# Mutating a nanobody against an Immunity protein 40 domain

The target was an Immunity protein 40 domain-containing protein from Pseudomonadota, possibly just one domain of it. Its site comprised a loop and the helix that follows.

Target sequence: MSDLDLLPKYLADKSISEQEIVLPTAEAIEAIDILESQGYLVLGWEGWVKSSNGVIGHQNAPQGTISLEGLSVASAAQLCRETIQKEAAQWLTSNQGSKDELHICITV

Starting nanobody: EVKLVESGGGLVQPGGSLRLSCAASGSISSFNVMGWYRQTPGKQRDLVADIFEDGVAFYGDSVKGRFTISRDNTKNTVYLQMNSLKPEDTAVYYCYGFDLDAGSYWGQGTQVTVSS

Folding the sequences together gives this model.
């Protein structure tokens, strides 16, 4: 019923959303690898930031990608991994000392 | 306006070779991914090969070892060298480009026919 059903339970349980795949950076990359191996086209990603008080928002979050529709399964996955890695690194540099936690929302 | 223009298609005997070229023109100076898809009537477009700016390339299973993709970023052009062609390679071949800011672009397609 949700995109989380596409993931093994140990990863799905780490999502901060009950309906969407919203995972910390390393787990998001693992999810992309799994989705790719199962032949699913990852349509894109965007950043979600969870504040220390539990509020989730997009302000100061990486914007992620536009729709990746049209790319091959392998190329969409590769582009997601590369852009996530780059933008997460930039976010960490810009937010040194913050207790906020970056998560990656993956659209399938 | 962005255009992708294919060339190099045609008729060839089994075992032969063709080289496709696709030049991009317009406001996009470089695509993140360029490549080739092919389509036969009644089927979805299938990946033949695509290539990132840094040279990382992906190939469809049916063409690995026979086709080689390359690109010239200074000319905004992607190439497909097709060797050991088979009748199953007969299709319309579409150039494809993807830009992270502007999205997907497709060429008009060029026919490749492999027939004895």
């Amino acid at each position: 019923m949700s995109d989380l059903d596409l993931l093994p339970k140990y990863l799905a349980d780490k999502s901060i959303s009950e309906q969407e795949i919203v995972l910390p950076t390393a787990e998001a990359i693992e999810a992309i690898d799994i989705l790719e191996s199962q032949g699913y086209l990852v349509l894109g990603w965007e950043g979600w930031v969870k504040s220390s008080n539990g509020v989730i928002g997009h302000q100061n979050a990486p914007q992620g990608t536009i729709s990746l529709e049209g790319l091959s399964v392998a190329s969409a996955a590769q582009l997601c991994r590369e852009t996530i890695q780059k933008e997460a690194a930039q976010w960490l540099t810009s937010n040194q000392g913050s207790k906020d936690e970056l998560h990656i929302c993956i659209t399938v | 306006e962005v255009k992708l223009v294919e060339s190099g298609g045609g008729l060839v005997q089994p075992g032969g070779s063709l080289r496709l070229s696709c030049a991009a023109s317009g406001s996009i100076s470089s695509f993140n991914v360029m490549g080739w898809y092919r389509q036969t009537p009644g089927k979805q477009r299938d990946l033949v090969a695509d290539i990132f700016e840094d040279g990382v390339a992906f190939y469809g299973d049916s063409v690995k070892g026979r086709f080689t993709i390359s690109r010239d970023n200074t000319k905004n052009t992607v190439y497909l060298q097709m060797n050991s062609l088979k009748p199953e390679d007969t299709a319309v071949y579409y150039c494809y480009g993807f830009d992270l800011d502007a999205g997907s672009y497709w060429g008009q397609g060029t026919q490749v026919t492999v027939s004895s």

Structures and effects on binding were all computed, and none was measured. Numbering is sequential along each chain rather than by an antibody scheme. Residues named between 63 and 87 are the target's, and all others the nanobody's.

Initially, the nanobody's CDR3 lay against the loop's Ile66, Leu68 and Leu71, while CDR2 met the helix around Ser75, Gln78 and Leu79. Each mutant was built from, and compared with, the best design so far, called the current lead.

## 1. Positions 98 and 102

The first mutant changed phenylalanine 98 and alanine 102 to glutamate. Phe98 had rested on the target's Ile66, Leu68, Leu71 and Leu79, while Ala102 grazed Ile66. The predicted loss was large, with no reliable binding pose. Charge probably suited this hydrophobic patch poorly.

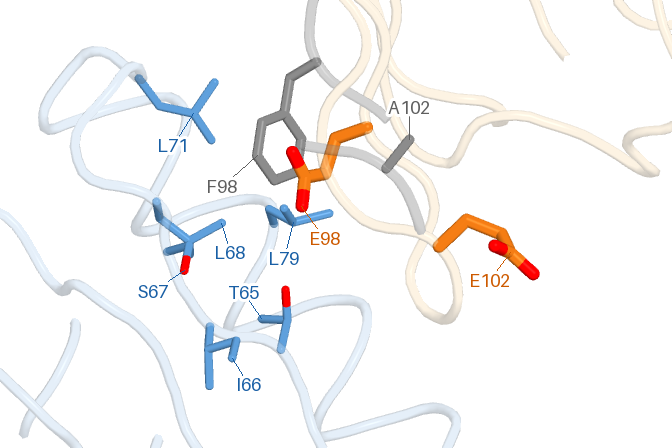
Phenylalanine 98 and alanine 102 to glutamate near Ile66, Leu68, Leu71 and Leu79, with old side chains gray, new ones orange and target residues blue. Only one of the repeated predictions is pictured each time, with dashes for its possible hydrogen bonds; some don't hold up in repeat predictions, and the text doesn't count them.

## 2. Positions 54, 99 and 101

Next came aspartate 54 to glycine, aspartate 99 to histidine and aspartate 101 to arginine. Asp54 had sat near the target's like-charged Glu82; the others brushed Ile66. Predicted affinity rose, making this the current lead. Arg101 hydrogen-bonded to Gln63 and the Gly64 backbone and formed a salt bridge with Glu87. His99 still brushed Ile66, and Gly54 had no steady contact. Shedding negative charge plausibly helped against an acidic surface.

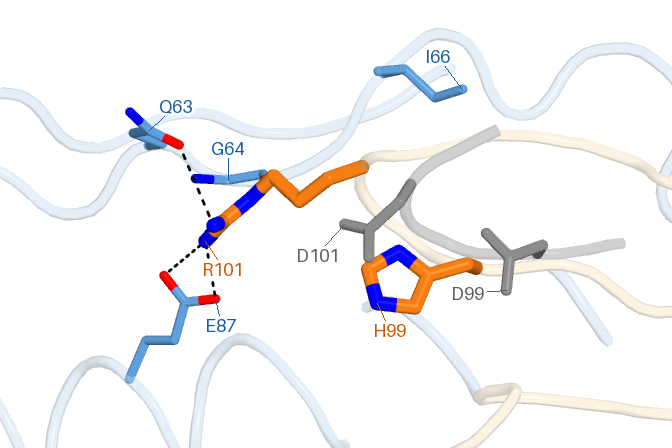
Aspartate 101 to arginine and aspartate 99 to histidine, with target Gln63, Gly64, Ile66 and Glu87.

## 3. Positions 52, 96 and 101

This mutant combined phenylalanine 52 to isoleucine, tyrosine 96 to glutamate and arginine 101 to phenylalanine. Phe52 had covered the target's Ser75, Gln78, Leu79 and Glu82, Tyr96 lay on Leu71, and Arg101 held its new bonds. It ranked far lower. Ile52 kept only Gln78 and the other two scarcely reached the target, so lost packing and polar bonds may both have mattered.

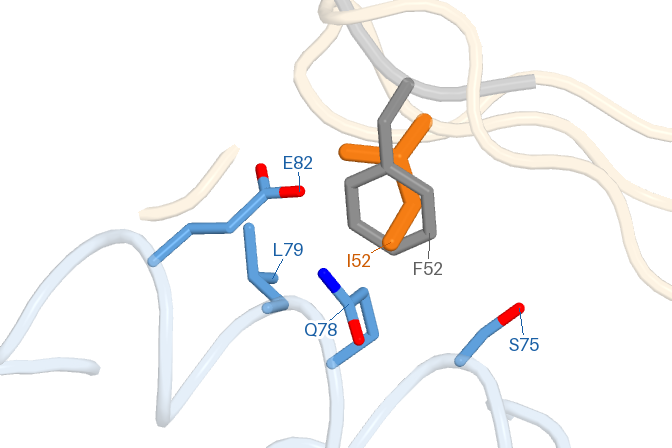
Phenylalanine 52 to isoleucine, with target Ser75, Gln78, Leu79 and Glu82.

## 4. Positions 32, 58 and 101

Here the mutations were asparagine 32 to aspartate, phenylalanine 58 to tyrosine and arginine 101 to lysine. Asn32 had touched the target's Leu79, Phe58 covered Ala74, Ser75 and Gln78, and Arg101 bridged to Glu87. Predicted affinity fell sharply. Asp32 nearly left Leu79, Tyr58 lost Ser75, and Lys101 reproduced none of arginine's bonds, suggesting that charge alone could not replace the guanidinium group.

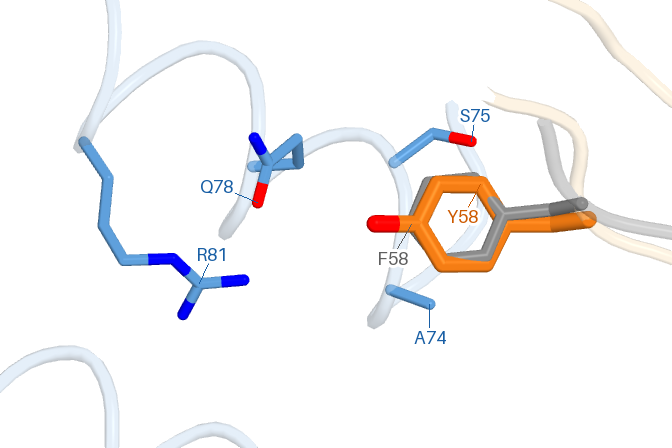
Phenylalanine 58 to tyrosine, with target Ala74, Ser75, Gln78 and Arg81.

## 5. Positions 52 and 101

Phenylalanine 52 to glutamate accompanied arginine 101 to lysine, altering the residues against the target's helix and Gln63. The pair was predicted to be very harmful, and no convincing complex emerged. A carboxylate near Leu79 and Glu82 was a likely liability, though lysine may have contributed.

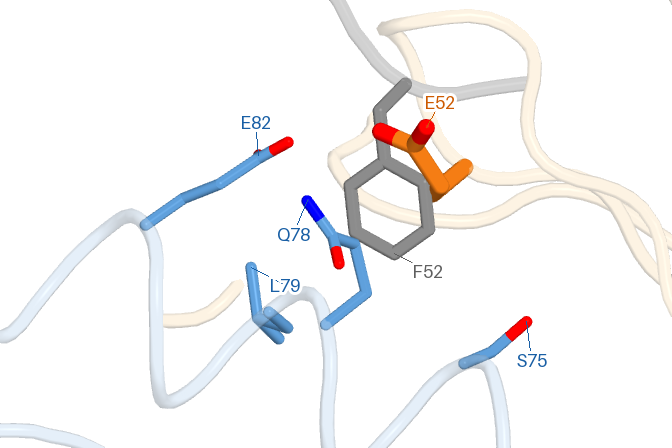
Phenylalanine 52 to glutamate, beside target Ser75, Gln78, Leu79 and Glu82.

## 6. Positions 32, 52 and 99

Asparagine 32 to threonine, phenylalanine 52 to arginine and histidine 99 to isoleucine followed. The first two had shared the target's Leu79, while His99 skimmed Ile66. The mutant ranked much lower and lacked a dependable pose. Despite nearby Glu82, position 52 apparently suited a nonpolar residue better.

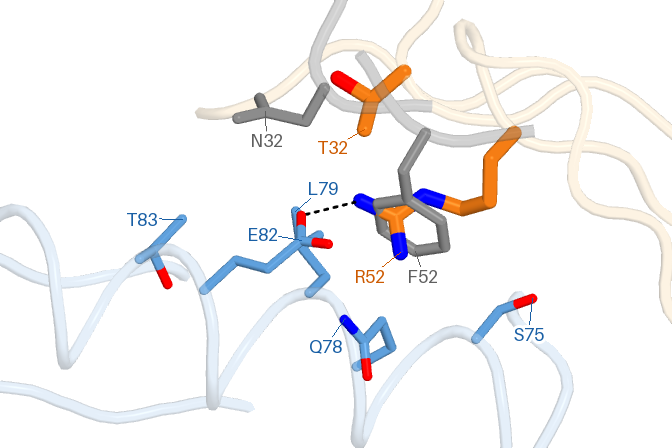
Phenylalanine 52 to arginine and asparagine 32 to threonine, near target Gln78, Leu79 and Glu82.

## 7. Positions 50, 98 and 103

This mutant carried aspartate 50 to isoleucine, phenylalanine 98 to alanine and glycine 103 to asparagine. Asp50 had hydrogen-bonded to the target's Ser75, Phe98 filled the hydrophobic patch, and Gly103 grazed Ile66. A large predicted loss followed, with placement uncertain. Isoleucine's side chain cannot hydrogen-bond, and alanine presumably left a cavity.

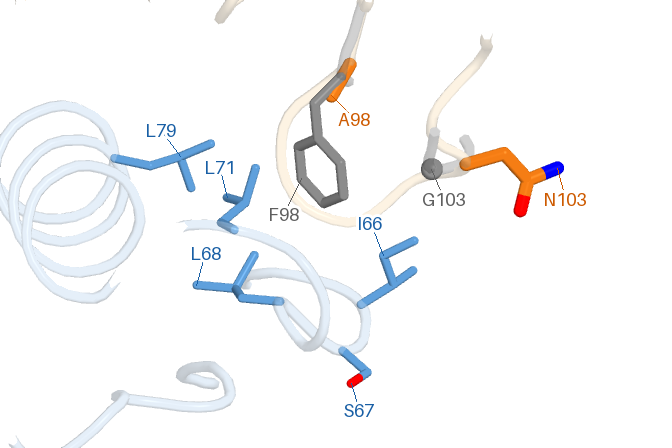
Phenylalanine 98 to alanine and glycine 103 to asparagine, laid onto the earlier pose near target Ile66, Leu68, Leu71 and Leu79.

## 8. Positions 58 and 101

Phenylalanine 58 to leucine and arginine 101 to glutamate replaced the ring on the target's Ala74, Ser75 and Gln78 and the partner of Glu87. Predicted affinity dropped steeply. Leu58 missed Gln78, and Glu101 merely brushed Ile66, perhaps repelled by Glu87.

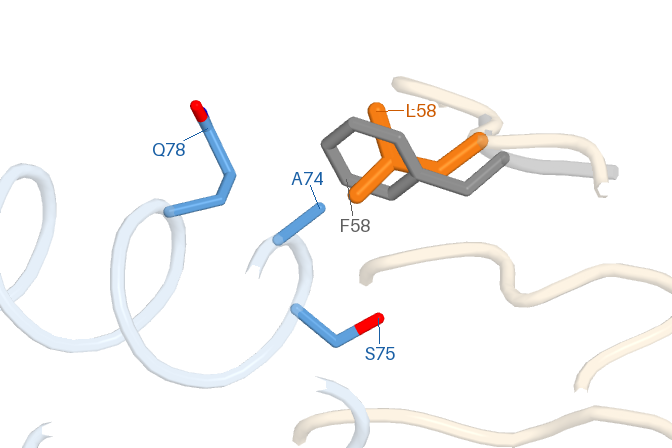
Phenylalanine 58 to leucine, with target Ala74, Ser75 and Gln78.

## 9. Positions 32 and 52

Asparagine 32 to arginine was paired with phenylalanine 52 to leucine. Both had touched the target's Leu79, and Phe52 also reached Glu82. The result was a predicted gain, and this mutant became the current lead. Arg32 kept Leu79 and formed a salt bridge with Glu82, while Leu52 retained Ser75, Gln78 and Leu79. Asp50 regained a hydrogen bond to Ser72, although Arg101 lost its bridge to Glu87. The smaller leucine may have made room for arginine.

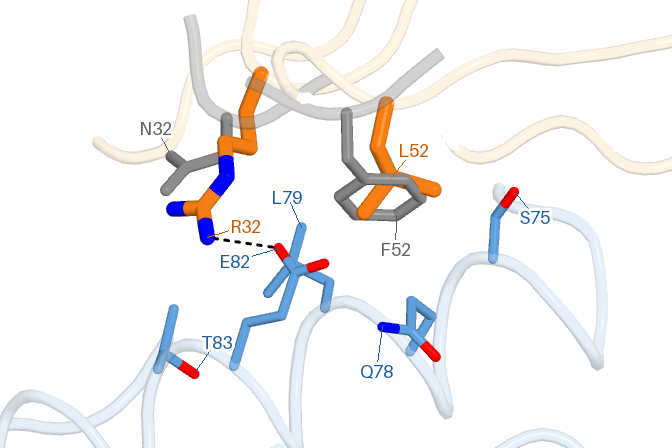
Phenylalanine 52 to leucine and asparagine 32 to arginine, with target Ser75, Gln78, Leu79 and Glu82.

## 10. Positions 32, 99 and 101

The mutations were arginine 32 to leucine, histidine 99 to isoleucine and arginine 101 to asparagine. Arg32 had bridged to the target's Glu82; the others now only skimmed the loop. The mutant ranked far lower. Leu32 kept just Leu79, and neither Ile99 nor Asn101 held a steady contact. Losing two positive charges probably hurt.

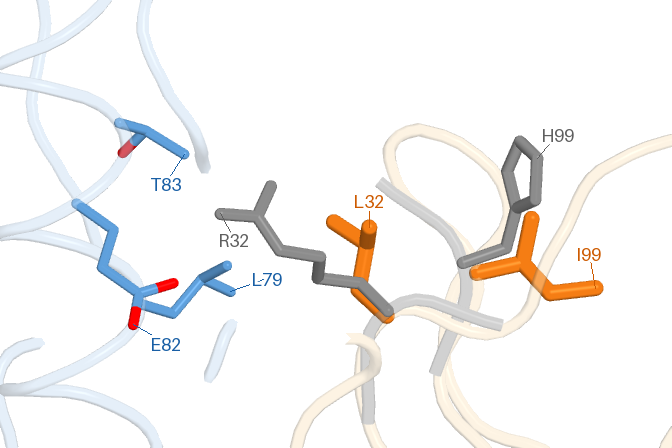
Arginine 32 to leucine and histidine 99 to isoleucine, with target Leu79, Glu82 and Thr83.

## 11. Positions 32, 58 and 104

Arginine 32 to lysine, phenylalanine 58 to methionine and serine 104 to histidine came together. The first two had engaged the target's helix, while Ser104 brushed Glu69. The predicted loss was substantial. Lys32 missed Glu82 and approached the like-charged Lys86, and Met58 kept only Ala74. These changes apparently outweighed His104's new contacts with Ser67 and Leu68.

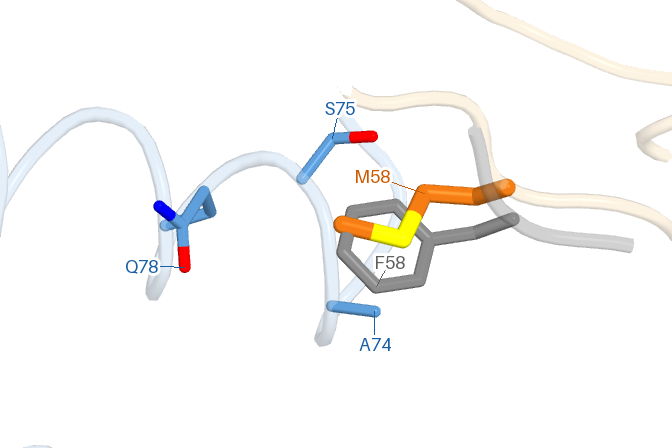
Phenylalanine 58 to methionine, beside target Ala74, Ser75 and Gln78.

## 12. Positions 50, 52 and 96

This mutant combined aspartate 50 to glutamate, leucine 52 to alanine and tyrosine 96 to phenylalanine. These residues had met the target's Ser72 and Ser75, the helix face, and Leu71, respectively. Predicted affinity fell markedly. Glu50 and Phe96 preserved their contacts, but Ala52 reached only Gln78 and Arg32's salt bridge vanished. Alanine was probably too small, though the longer glutamate was also suspect.

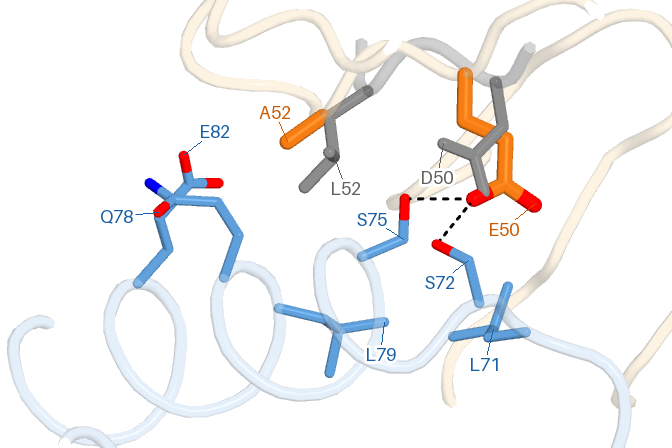
Leucine 52 to alanine and aspartate 50 to glutamate, with target Ser72, Ser75, Gln78 and Leu79.

## 13. Positions 58, 96 and 100

Next were phenylalanine 58 to glutamate, tyrosine 96 to valine and leucine 100 to tyrosine. Phe58 had covered the start of the target's helix, Tyr96 touched Leu71, and Leu100 touched Leu79. The mutant ranked lower. Tyr100 added packing on Thr65 and Thr83 and hydrogen-bonded to Glu87, but Val96 disengaged and Glu58 lost Ser75 and Gln78, which may have outweighed those additions.

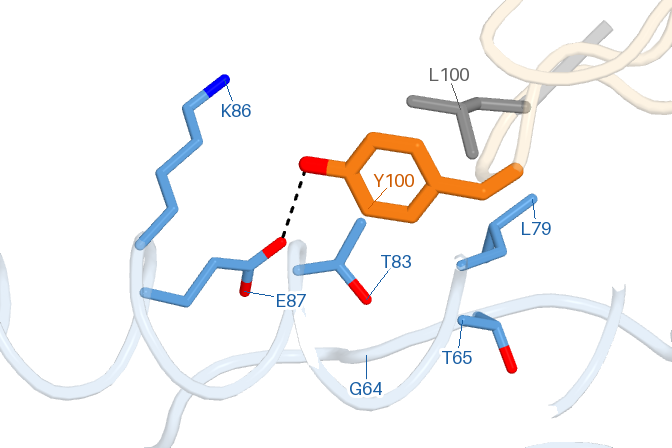
Leucine 100 to tyrosine, with target Thr65, Leu79, Thr83 and Glu87.

## 14. Positions 50 and 100

Aspartate 50 to proline and leucine 100 to isoleucine altered the partners of the target's two serines and Leu79. They were predicted to be severely harmful, leaving no credible pose. Proline would forfeit the hydrogen bonds and might distort its strand.

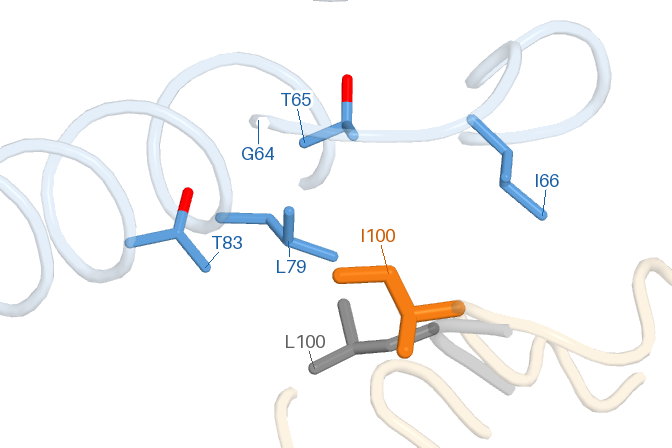
Leucine 100 to isoleucine, laid onto the earlier pose near target Ile66, Leu79 and Thr83.

## 15. Positions 32 and 56

Arginine 32 to asparagine, a reversion, accompanied valine 56 to leucine. Arg32 had engaged the target's Leu79 and Glu82, and Val56 touched Gln78. Predicted affinity fell. Both replacements kept their packing, but the Glu82 bridge disappeared. Arg101 recovered Glu87, seemingly without compensating.

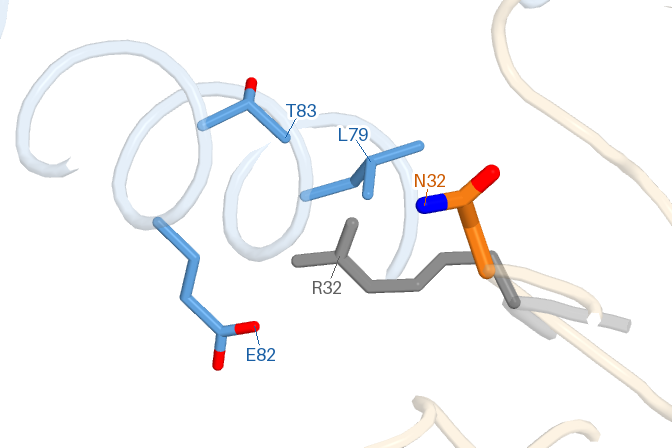
Arginine 32 to asparagine, with target Leu79, Glu82 and Thr83.

## 16. Positions 32, 50 and 102

Arginine 32 to lysine, aspartate 50 to glycine and alanine 102 to valine changed residues facing the target's Glu82, its serines and Ile66. This mutant ranked much lower and could not be placed reliably, perhaps because two polar anchors were disturbed together.

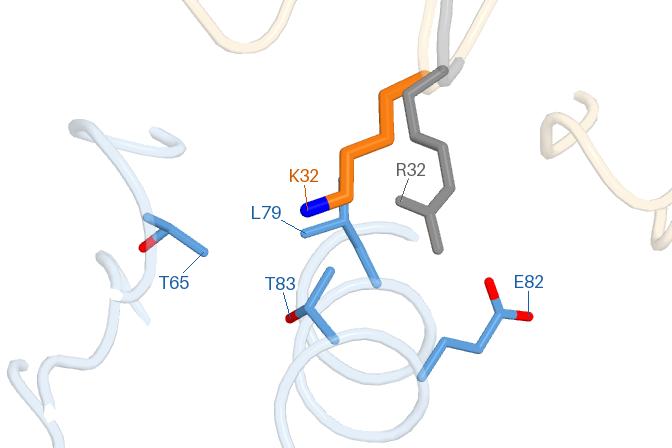
Arginine 32 to lysine, laid onto the earlier pose near target Leu79, Glu82 and Thr83.

## 17. Positions 50 and 104

Aspartate 50 to glutamate was paired with serine 104 to lysine. Asp50 had bonded to the target's Ser72 and Ser75, and Ser104 grazed Glu69. The predicted loss was large. Glu50 still bonded to both serines and Lys104 reached Glu69's backbone, but Arg32 lost Glu82 and Leu47 left Ser72. The contacts explained this only partly; the longer acid may have shifted the interface.

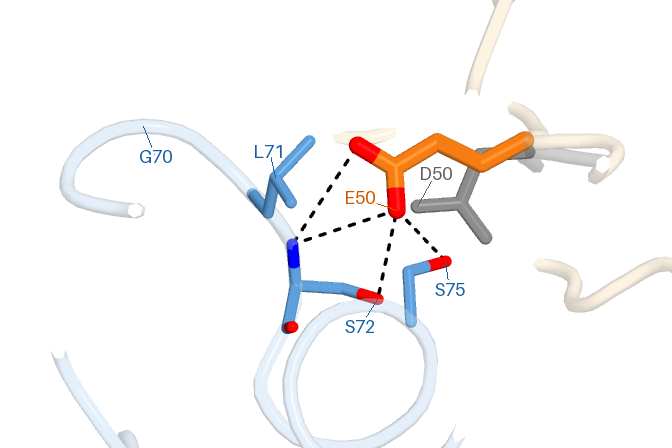
Aspartate 50 to glutamate, with target Gly70, Leu71, Ser72 and Ser75.

## What the predictions favor

Mutant 9 was the best overall, ranking far above the start with a confidently modelled interface. It carried Arg32, Leu52, Gly54, His99 and Arg101.

Final nanobody: EVKLVESGGGLVQPGGSLRLSCAASGSISSFRVMGWYRQTPGKQRDLVADILEGGVAFYGDSVKGRFTISRDNTKNTVYLQMNSLKPEDTAVYYCYGFHLRAGSYWGQGTQVTVSS

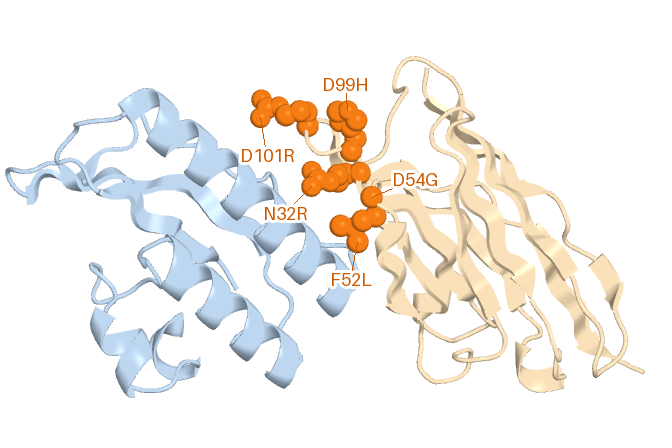
The final complex, with the target pale blue, the nanobody pale orange and side chains differing from the start as orange spheres.

No mutation was tested alone, so individual preferences remained inferences. The predictions favored hydrophobic cover for the target's Ile66, Leu68, Leu71 and Leu79, centered on the nanobody's Phe98 and supported by Val33, Tyr96 and Leu100. Along the helix they favored leucine at 52, phenylalanine at 58 and a short aspartate at 50 bonding to Ser72 and Ser75. Arginine suited position 32, opposite Glu82, and appeared worth keeping at 101 despite its faint final contacts.

The changes to avoid were charged or tiny side chains at 52 and 98, added acids facing Glu82 or Glu87, and replacement of Asp50 or Phe58. Even lysine for arginine and glutamate for aspartate appeared only in mutants with lower predicted affinity.